The surface this nanobody covers on bacterial hypoxanthine phosphoribosyltransferase is made up of one face of a helix, a short stretch of strand, a long loop and part of a second helix. Charged side chains are mixed in with hydrophobic ones.

The target sequence is: MTGFDFATEVISAEDLASRVAELGAAISEDYRGRDPVFVVVLKGSFPFAADLVRHVDFPAEVDFMLLNRFGEGGRVGIAMDLSVPVFDRDVIIVEDVIDTGLTLKVLLRMMRDRGAASVATVALFDKIRRRIADVAIDYRGFEVGDEYLVGYGLDWKGLYRNLPSVWAFLDHDAFVHDPGILADALWG

The starting nanobody is: QVQLQESGGGLEQAGDSLRLSCAASGLTFRLYVMGWFRQAPGKEREFVAYISAGDGSTYYTNSVKGRFTISRDNAKNTVYLQMNSLKPEDTAVYYCAREYVSRNLESPSNYAYWGQGTQVTVSS

This is the structural model for those sequences.
């Protein structure tokens, strides 16, 4: 149907659009009359953030952060920082996937240390079974399993971010040996 | 439009079993955590059970553990609540709902698209 031996579509573009609209509506309801800053964590969040903020029905600021991860030790650096100050602001962190929560924990600490008045998180995917850090997700899109996901901003080796839907790997080794295997099947 | 419809309620005697169903339409059912709640007369709606979307893990309120089993059939877009060893205290209107935007899955405020409910009455 919508699948191959090595990968299957798990969330359609229509389902993504419908859910993102619900998340935007919930945020609009909760933040009406406030002046939030959306802090979008690049790169994977870019399609989600673009769709999400256009469902917010009042003026809101959007800014971006690009993080570096140094080795497997969990160190997080900043490759591109915010241009908007967050002191005394309501901050909404926009993430694509929260798995261990370790990066989110660092971001929450960082926003607090910069004097944000409040910090909330919207995440498109929650890999709750992989959670290590004690962090909250205030607005969550989908609870997902352990499968590796690509599409709608999520990548494998820099590929697949521009897929309009989300696909799960069924045969991870196939993608290790041939990163473009799904691209060849879909566009080949 | 998302719609949920409970069925299977009825009048039972203590110790009996009953199976509730909740049919879903207008949504891709497998993507969402689904929950069962109940409301006794004069009380607030309380958590009974939920079933995860990812791995199908189940969670129960303490008073029903070992007696009730939540399950789902993604092919039929249906969630079930098997209720064994019924007690008069189980008397309530039972509701199913789909998760909304929050992870606190034991709170009714974190669910949406509530069904109309199905009455379960357990006599001693």
């Amino acid at each position: 149907m919508t699948g191959f031996d090595f990968a299957t579509e798990v969330i359609s573009a229509e389902d993504l659009a419908s859910r993102v609209a619900e998340l935007g509506a919930a945020i609009s309801e909760d933040y009406r009359g406030r002046d939030p800053v959306f802090v979008v964590v690049l790169k994977g969040s870019f399609p989600f953030a673009a769709d999400l903020v256009r469902h917010v029905d009042f003026p809101a600021e959007v800014d971006f952060m690009l993080l570096n991860r140094f080795g497997e030790g969990g160190r997080v650096g900043i490759a591109m920082d915010l241009s908007v100050p967050v002191f005394d602001r309501d901050v909404i962190i926009v993430e694509d996937v929260i798995d261990t929560g370790l990066t989110l924990k660092v971001l929450l600490r960082m926003m607090r240390d910069r004097g944000a008045a409040s910090v909330a998180t919207v995440a498109l995917f929650d890999k709750i079974r992989r959670r290590i850090a004690d962090v909250a997700i205030d607005y969550r899109g989908f609870e997902v399993g352990d499968e590796y996901l690509v599409g709608y901003g999520l990548d494998w080796k820099g590929l697949y971010r521009n897929l309009p839907s989300v696909w799960a790997f069924l045969d991870h080794d196939a993608f290790v040996h041939d990163p473009g295997i799904l691209a060849d099947a879909l566009w080949g | 439009q998302v719609q949920l419809q409970e069925s299977g309620g009825g009048l039972e005697q203590a110790g009996d079993s009953l199976r509730l169903s909740c049919a879903a339409s207008g949504l891709t059912f497998r993507l969402y955590v689904m929950g069962w709640f109940r409301q006794a007369p004069g009380k607030e709606r309380e958590f009974v059970a939920y079933i995860s979307a990812g791995d199908g893990s189940t969670y129960y309120t303490n008073s029903v553990k070992g007696r009730f089993t939540i399950s789902r059939d993604n092919a039929k877009n249906t969630v079930y609540l098997q209720m064994n060893s019924l007690k008069p205290e189980d008397t309530a209107v039972y509701y199913c709902a789909r998760e909304y935007v929050s992870r606190n899955l034991e709170s009714p405020s974190n669910y949406a698209y509530w069904g109309q409910g199905t009455q379960v009455t357990v006599s001693s």

Numbering runs sequentially along each chain. All structures and binding effects here are computed, and none has been measured.

At the outset, CDR1 lies against the target's I11, D15, R19 and F142, while CDR2 reaches its R129 and E143. CDR3 spans the target's helix from R19 to A26 and its loop from I137 to R140. Each candidate is compared with the parent, meaning the best design so far, and every swap is in the binder.

In this binder, R30Y together with G54R is predicted to leave binding about the same. In CDR1, tyrosine keeps the hydrogen bond that arginine made to the backbone of target V10. In CDR2, R54 lies along the target's E143, V144 and G145, which glycine only grazed, but it also brings positive charge up against target R129. Packing and repulsion may cancel, though the two swaps cannot be separated. Neither is kept.

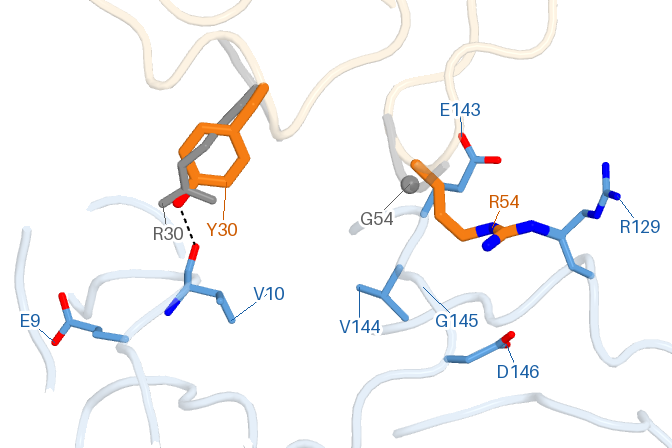
R30Y and G54R near target V10, R129 and E143 to G145, with old side chains in gray, new ones in orange and target residues in blue. Dashes in these pictures mark polar contacts in a single prediction; the text goes by what most predictions agree on, which may be fewer bonds.

Given Y59Q, the candidate is expected to roughly equal the parent. The CDR2 tyrosine hydrogen-bonds to target R129, and glutamine finds no steady partner. That bond seems dispensable, perhaps because the binder's D55 and S57 also hold R129. The parent stays.

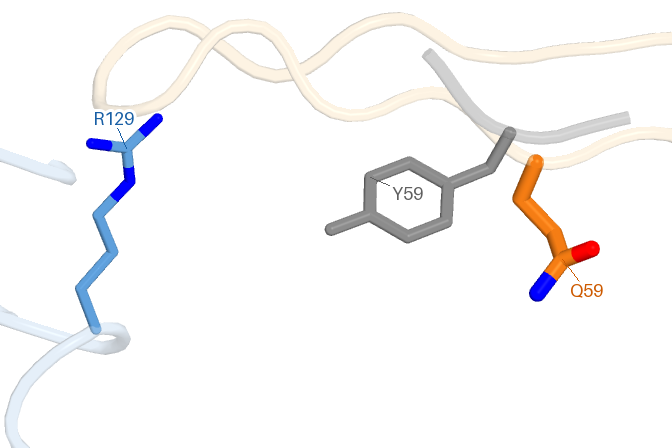
Y59Q beside target R129.

A112I is likely beneficial for binding. Neither residue at this CDR3 position makes steady contact with the target, and the neighboring Y113 actually loses its hydrogen bond to target E22, so the contacts don't explain the gain. A larger, branched side chain might steady the loop, but that is a guess. This candidate becomes the parent.

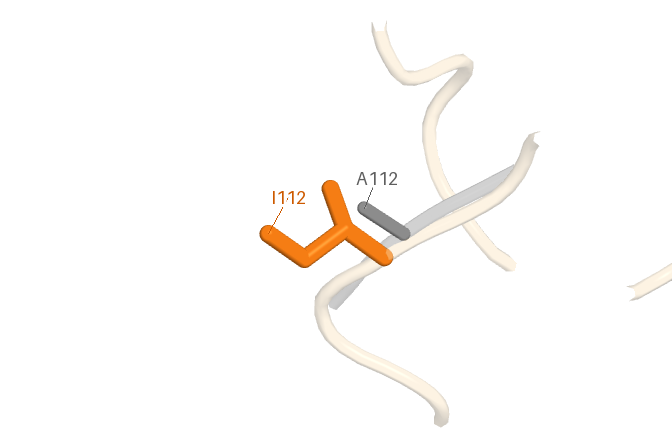
A112I, with no target residue close enough to be drawn.

Introducing V101M is predicted to lower binding. Valine in CDR3 nestles against the target's L23, A26 and Y139 and makes a backbone-to-backbone hydrogen bond with its R140. Methionine reaches the same hydrophobic side chains but loses that bond. The binder's Y100 and R103 also come away from target A26 and I137, although Y113 regains its bond to target E22. I suspect compact, beta-branched valine lets the backbone sit closer, and it stays.

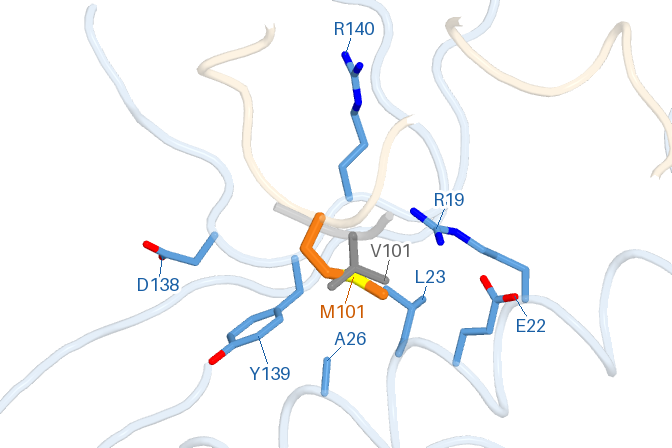
V101M among target L23, A26, Y139 and R140.

Against the target, the R103Y form is predicted to perform far worse than the parent. The CDR3 arginine rests against target I137, whereas the tyrosine candidate cannot be placed on the target with confidence, so there are no new contacts to read. A long, flexible cation may suit this spot better than a rigid ring. Arginine is retained.

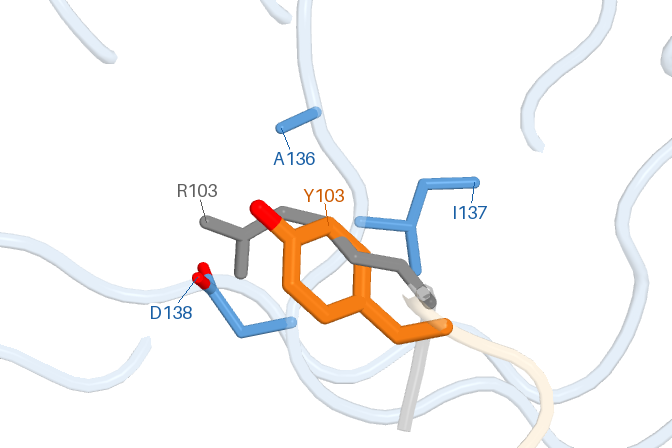
R103Y laid onto the parent's pose, near target A136, I137 and D138.

Here's my read on S52M: probably a loss in affinity. In this parent the CDR2 serine only brushes target E143. Methionine presses against it, and the binder's A53 and G54 gain backbone hydrogen bonds to it, yet the added contact does not pay. Covering a carboxylate with a greasy side chain may cost more than it returns, and the swap is dropped.

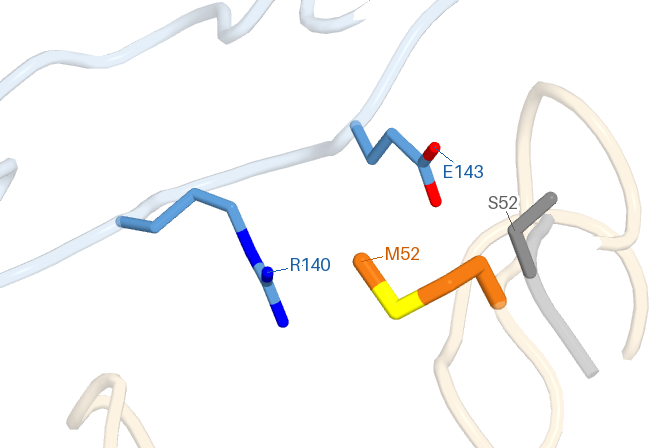
S52M near target R140 and E143.

E99D reduces predicted binding in this binder. The CDR3 glutamate forms a salt bridge with target R140, while aspartate, one methylene shorter, pairs with target R19 instead. The charge is unchanged, so reach and choice of partner seem to matter. Glutamate stays.

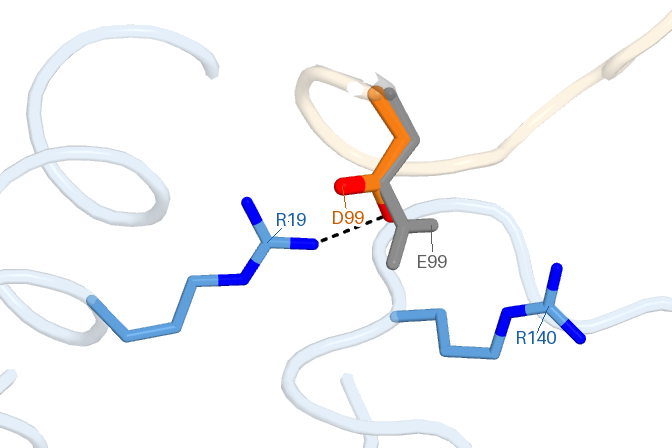
E99D with target R19 and R140.

With Y100L, the candidate is expected to fall far short of the parent. Leucine keeps this CDR3 position's backbone hydrogen bond to target R19 but loses the tyrosine's contact with target A26. The binder's T28 and L31 also let go of target D15, while CDR1 and CDR2 gain backbone bonds to target E143. The ring may be needed to seat the binder along the helix, and the parent is unchanged.

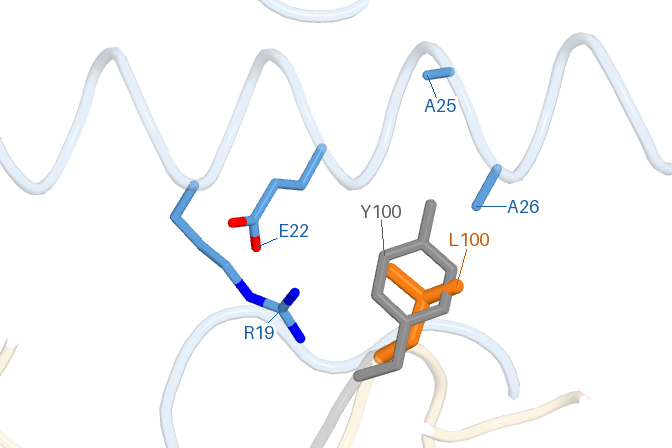
Y100L beside target R19, E22, A25 and A26.

Y32R is likely very detrimental to binding. The CDR1 tyrosine lies against the target's R19 and F142, and with arginine the model finds no convincing placement for the binder. An aromatic ring suits both a guanidinium group and another ring, whereas a positive charge would plausibly be repelled by R19. The swap is discarded.

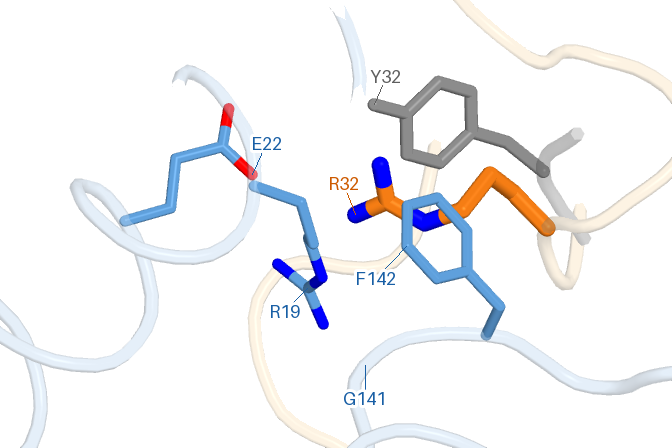
Y32R near target R19, E22, G141 and F142.

Introducing Y32V is predicted to lower binding sharply. Valine gives up the tyrosine's contact with target R19 and only skims target G141 and F142. The whole binder shifts, with its T28 moving onto F142 and its D55 losing the salt bridge to target R129. Since a neutral replacement also fares badly, the size and flat face of the ring probably count as well as charge. Tyrosine remains.

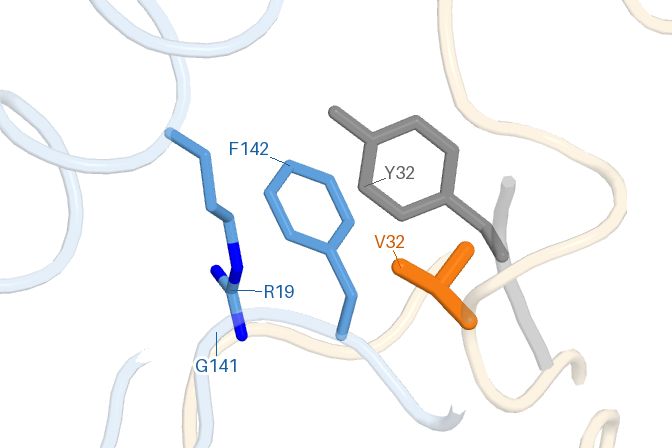
Y32V near target R19, G141 and F142.

The L105V form performs worse than the parent in the model. The CDR3 leucine makes only glancing contact with target R140, and valine makes no steady contact. Around it, the binder's S102 and R103 gain contacts along the target's loop, but V101 leaves target L23 and A26, and Y32 leaves target R19. Leucine may help hold CDR3 in a shape that meets the helix, and it is kept.

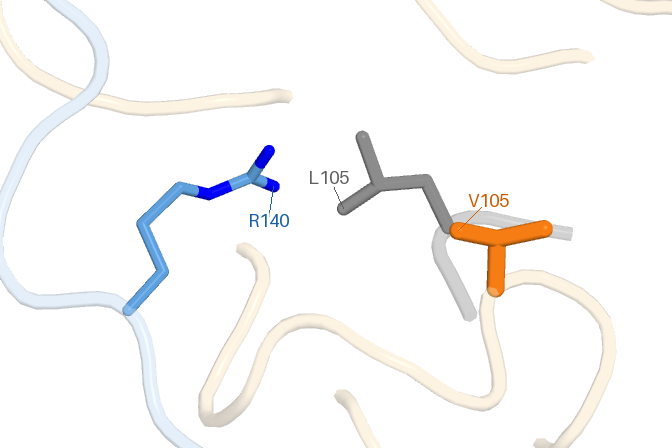
L105V near target R140.

My read on S102K with R103I: probably a large loss in affinity. In the parent, these CDR3 residues lightly touch target D138 and lean on target I137, respectively. The candidate yields no dependable model of the complex. Losing the arginine again is suggestive, but the lysine could equally be responsible. Neither swap goes forward.

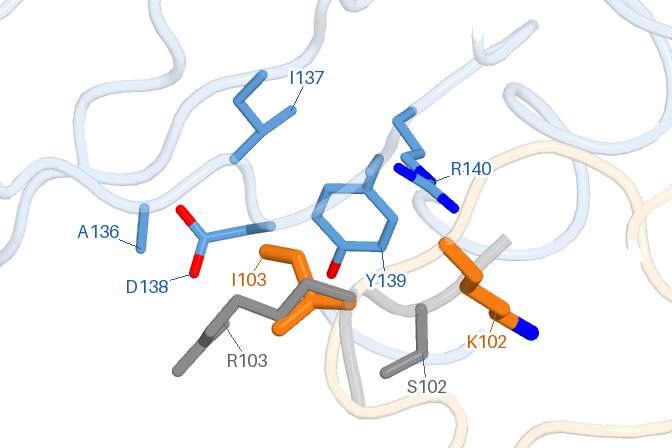
S102K and R103I laid onto the parent's pose, near target A136 to R140.

In this binder, G54A boosts predicted binding. Where glycine hardly met the target, alanine fits against its E143 and V144. The backbones of binder residues 53 and 54 both hydrogen-bond to E143, and the binder's D55 no longer sits close to that like charge. A methyl group plausibly adds packing and firms up the CDR2 turn without the charge that arginine brought here. This is the new parent, carrying A112I and G54A.

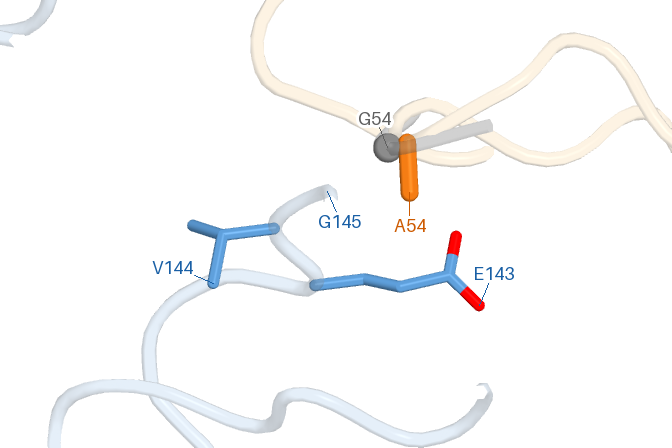
G54A against target E143, V144 and G145.

Given A53H, the candidate should bind far more weakly than the parent, according to the model. Alanine's backbone hydrogen bond to target E143 gives way to a faint touch from histidine, and the bond from the binder's A54 goes too. New contacts with target R129 and E22 do not compensate. The ring is probably too bulky for this close approach, so alanine stays.

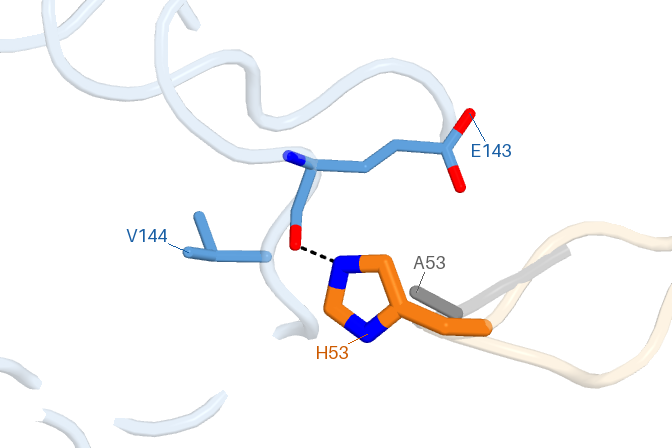
A53H beside target E143 and V144.

S102G with N110G is likely beneficial for binding. Position 102 trades a slight contact with target D138 for slight ones with target R19 and R140, and position 110 has no steady contact before or after. The larger changes lie elsewhere: the binder's R103 leaves a salt bridge with target D126, close to the like-charged R131, for one with target D30. The binder's V33 and D55 settle against target E143 and R129, though V101 loses target A26. Glycine's freedom may let CDR3 rearrange, but neither swap can be credited alone. Both join the parent.

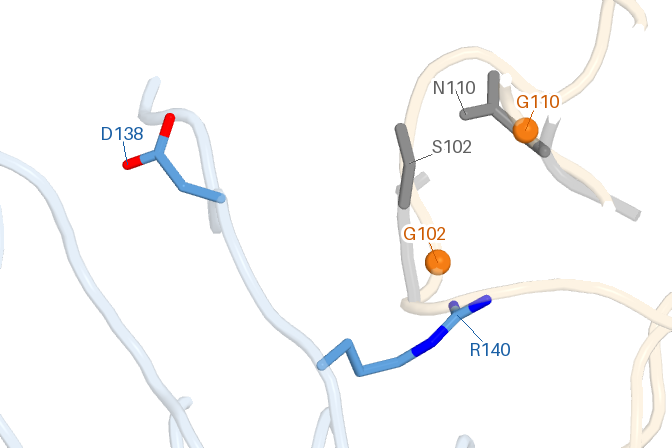
S102G and N110G, with target D138 and R140.

Introducing Y32I and S52Y is predicted to lower binding greatly. Isoleucine still touches target R19 and F142, as tyrosine did. At position 52, serine's hydrogen bond to target E143 is replaced by plain packing, and the binder's V33 and L31 lose hold of target E143 and D15, respectively. Both positions have resisted change before, so either swap could be at fault. The parent stands.

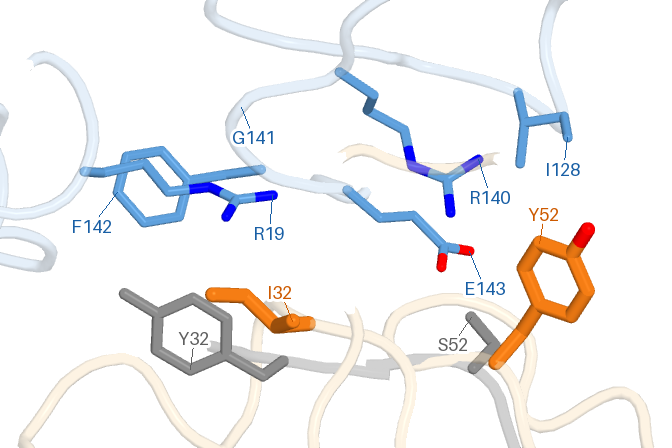
Y32I and S52Y near target R19, R140, F142 and E143.

Against the target, the G102D and L105W form is expected to do far worse than the parent. Aspartate, like glycine, makes only light contact, now with the target's acidic D138 as well as R140. Tryptophan lies against R140, which leucine merely grazed. Meanwhile the binder's R103 comes near that same positive charge, and its V33, A53 and A54 lose packing or backbone bonds to target E143. Added charge or bulk may displace the loops, but the swaps are not separable, and both are dropped.

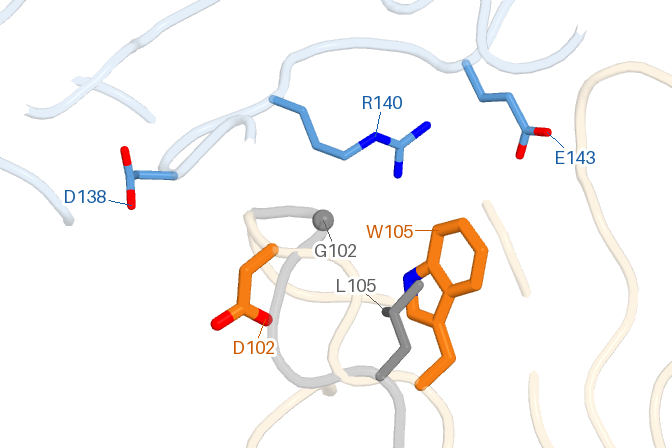
G102D and L105W near target D138, R140 and E143.

The best design overall carries G54A, S102G, N110G and A112I. It is predicted to bind far better than the starting nanobody, with a confidently modelled interface.

Its sequence is: QVQLQESGGGLEQAGDSLRLSCAASGLTFRLYVMGWFRQAPGKEREFVAYISAADGSTYYTNSVKGRFTISRDNAKNTVYLQMNSLKPEDTAVYYCAREYVGRNLESPSGYIYWGQGTQVTVSS

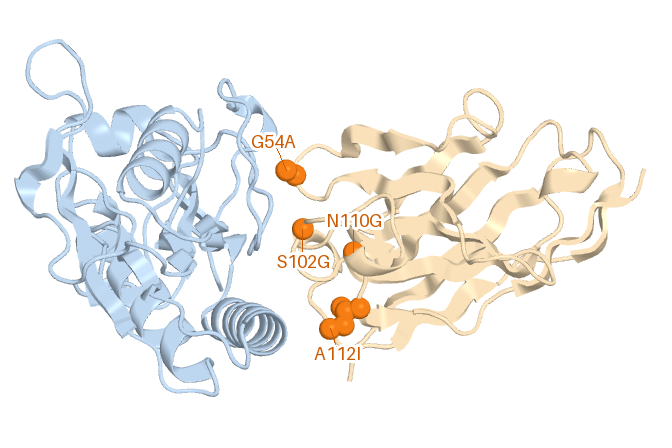
The final complex, with the target in pale blue, the binder in pale orange and side chains that differ from the start as orange spheres.

Along the target's first helix, the predictions favor aromatic and compact hydrophobic residues: tyrosine at binder position 32 against R19 and F142, tyrosine at 100 over A26 and bonded to E29, and valine at 101 against L23 and Y139, its backbone paired with R140. They also favor long charged side chains, with glutamate at binder position 99 reaching target R140, and arginine at 103 meeting target D30, D138 and Y139. Around target E143 they prefer small residues, serine at binder position 52 and alanines at 53 and 54, which let the backbone approach while the binder's D55 pairs with target R129.

With little direct contact, the predictions favor leucine at binder position 105, isoleucine at 112 and the glycine pair at 102 and 110, possibly through loop shape. Positions 30 and 59 look more tolerant. The changes they disfavor are replacing the tyrosines at 32 and 100 or the arginine at 103, shortening 99, lengthening 101, and adding bulk at 52 or 53, even when doing so creates new contacts.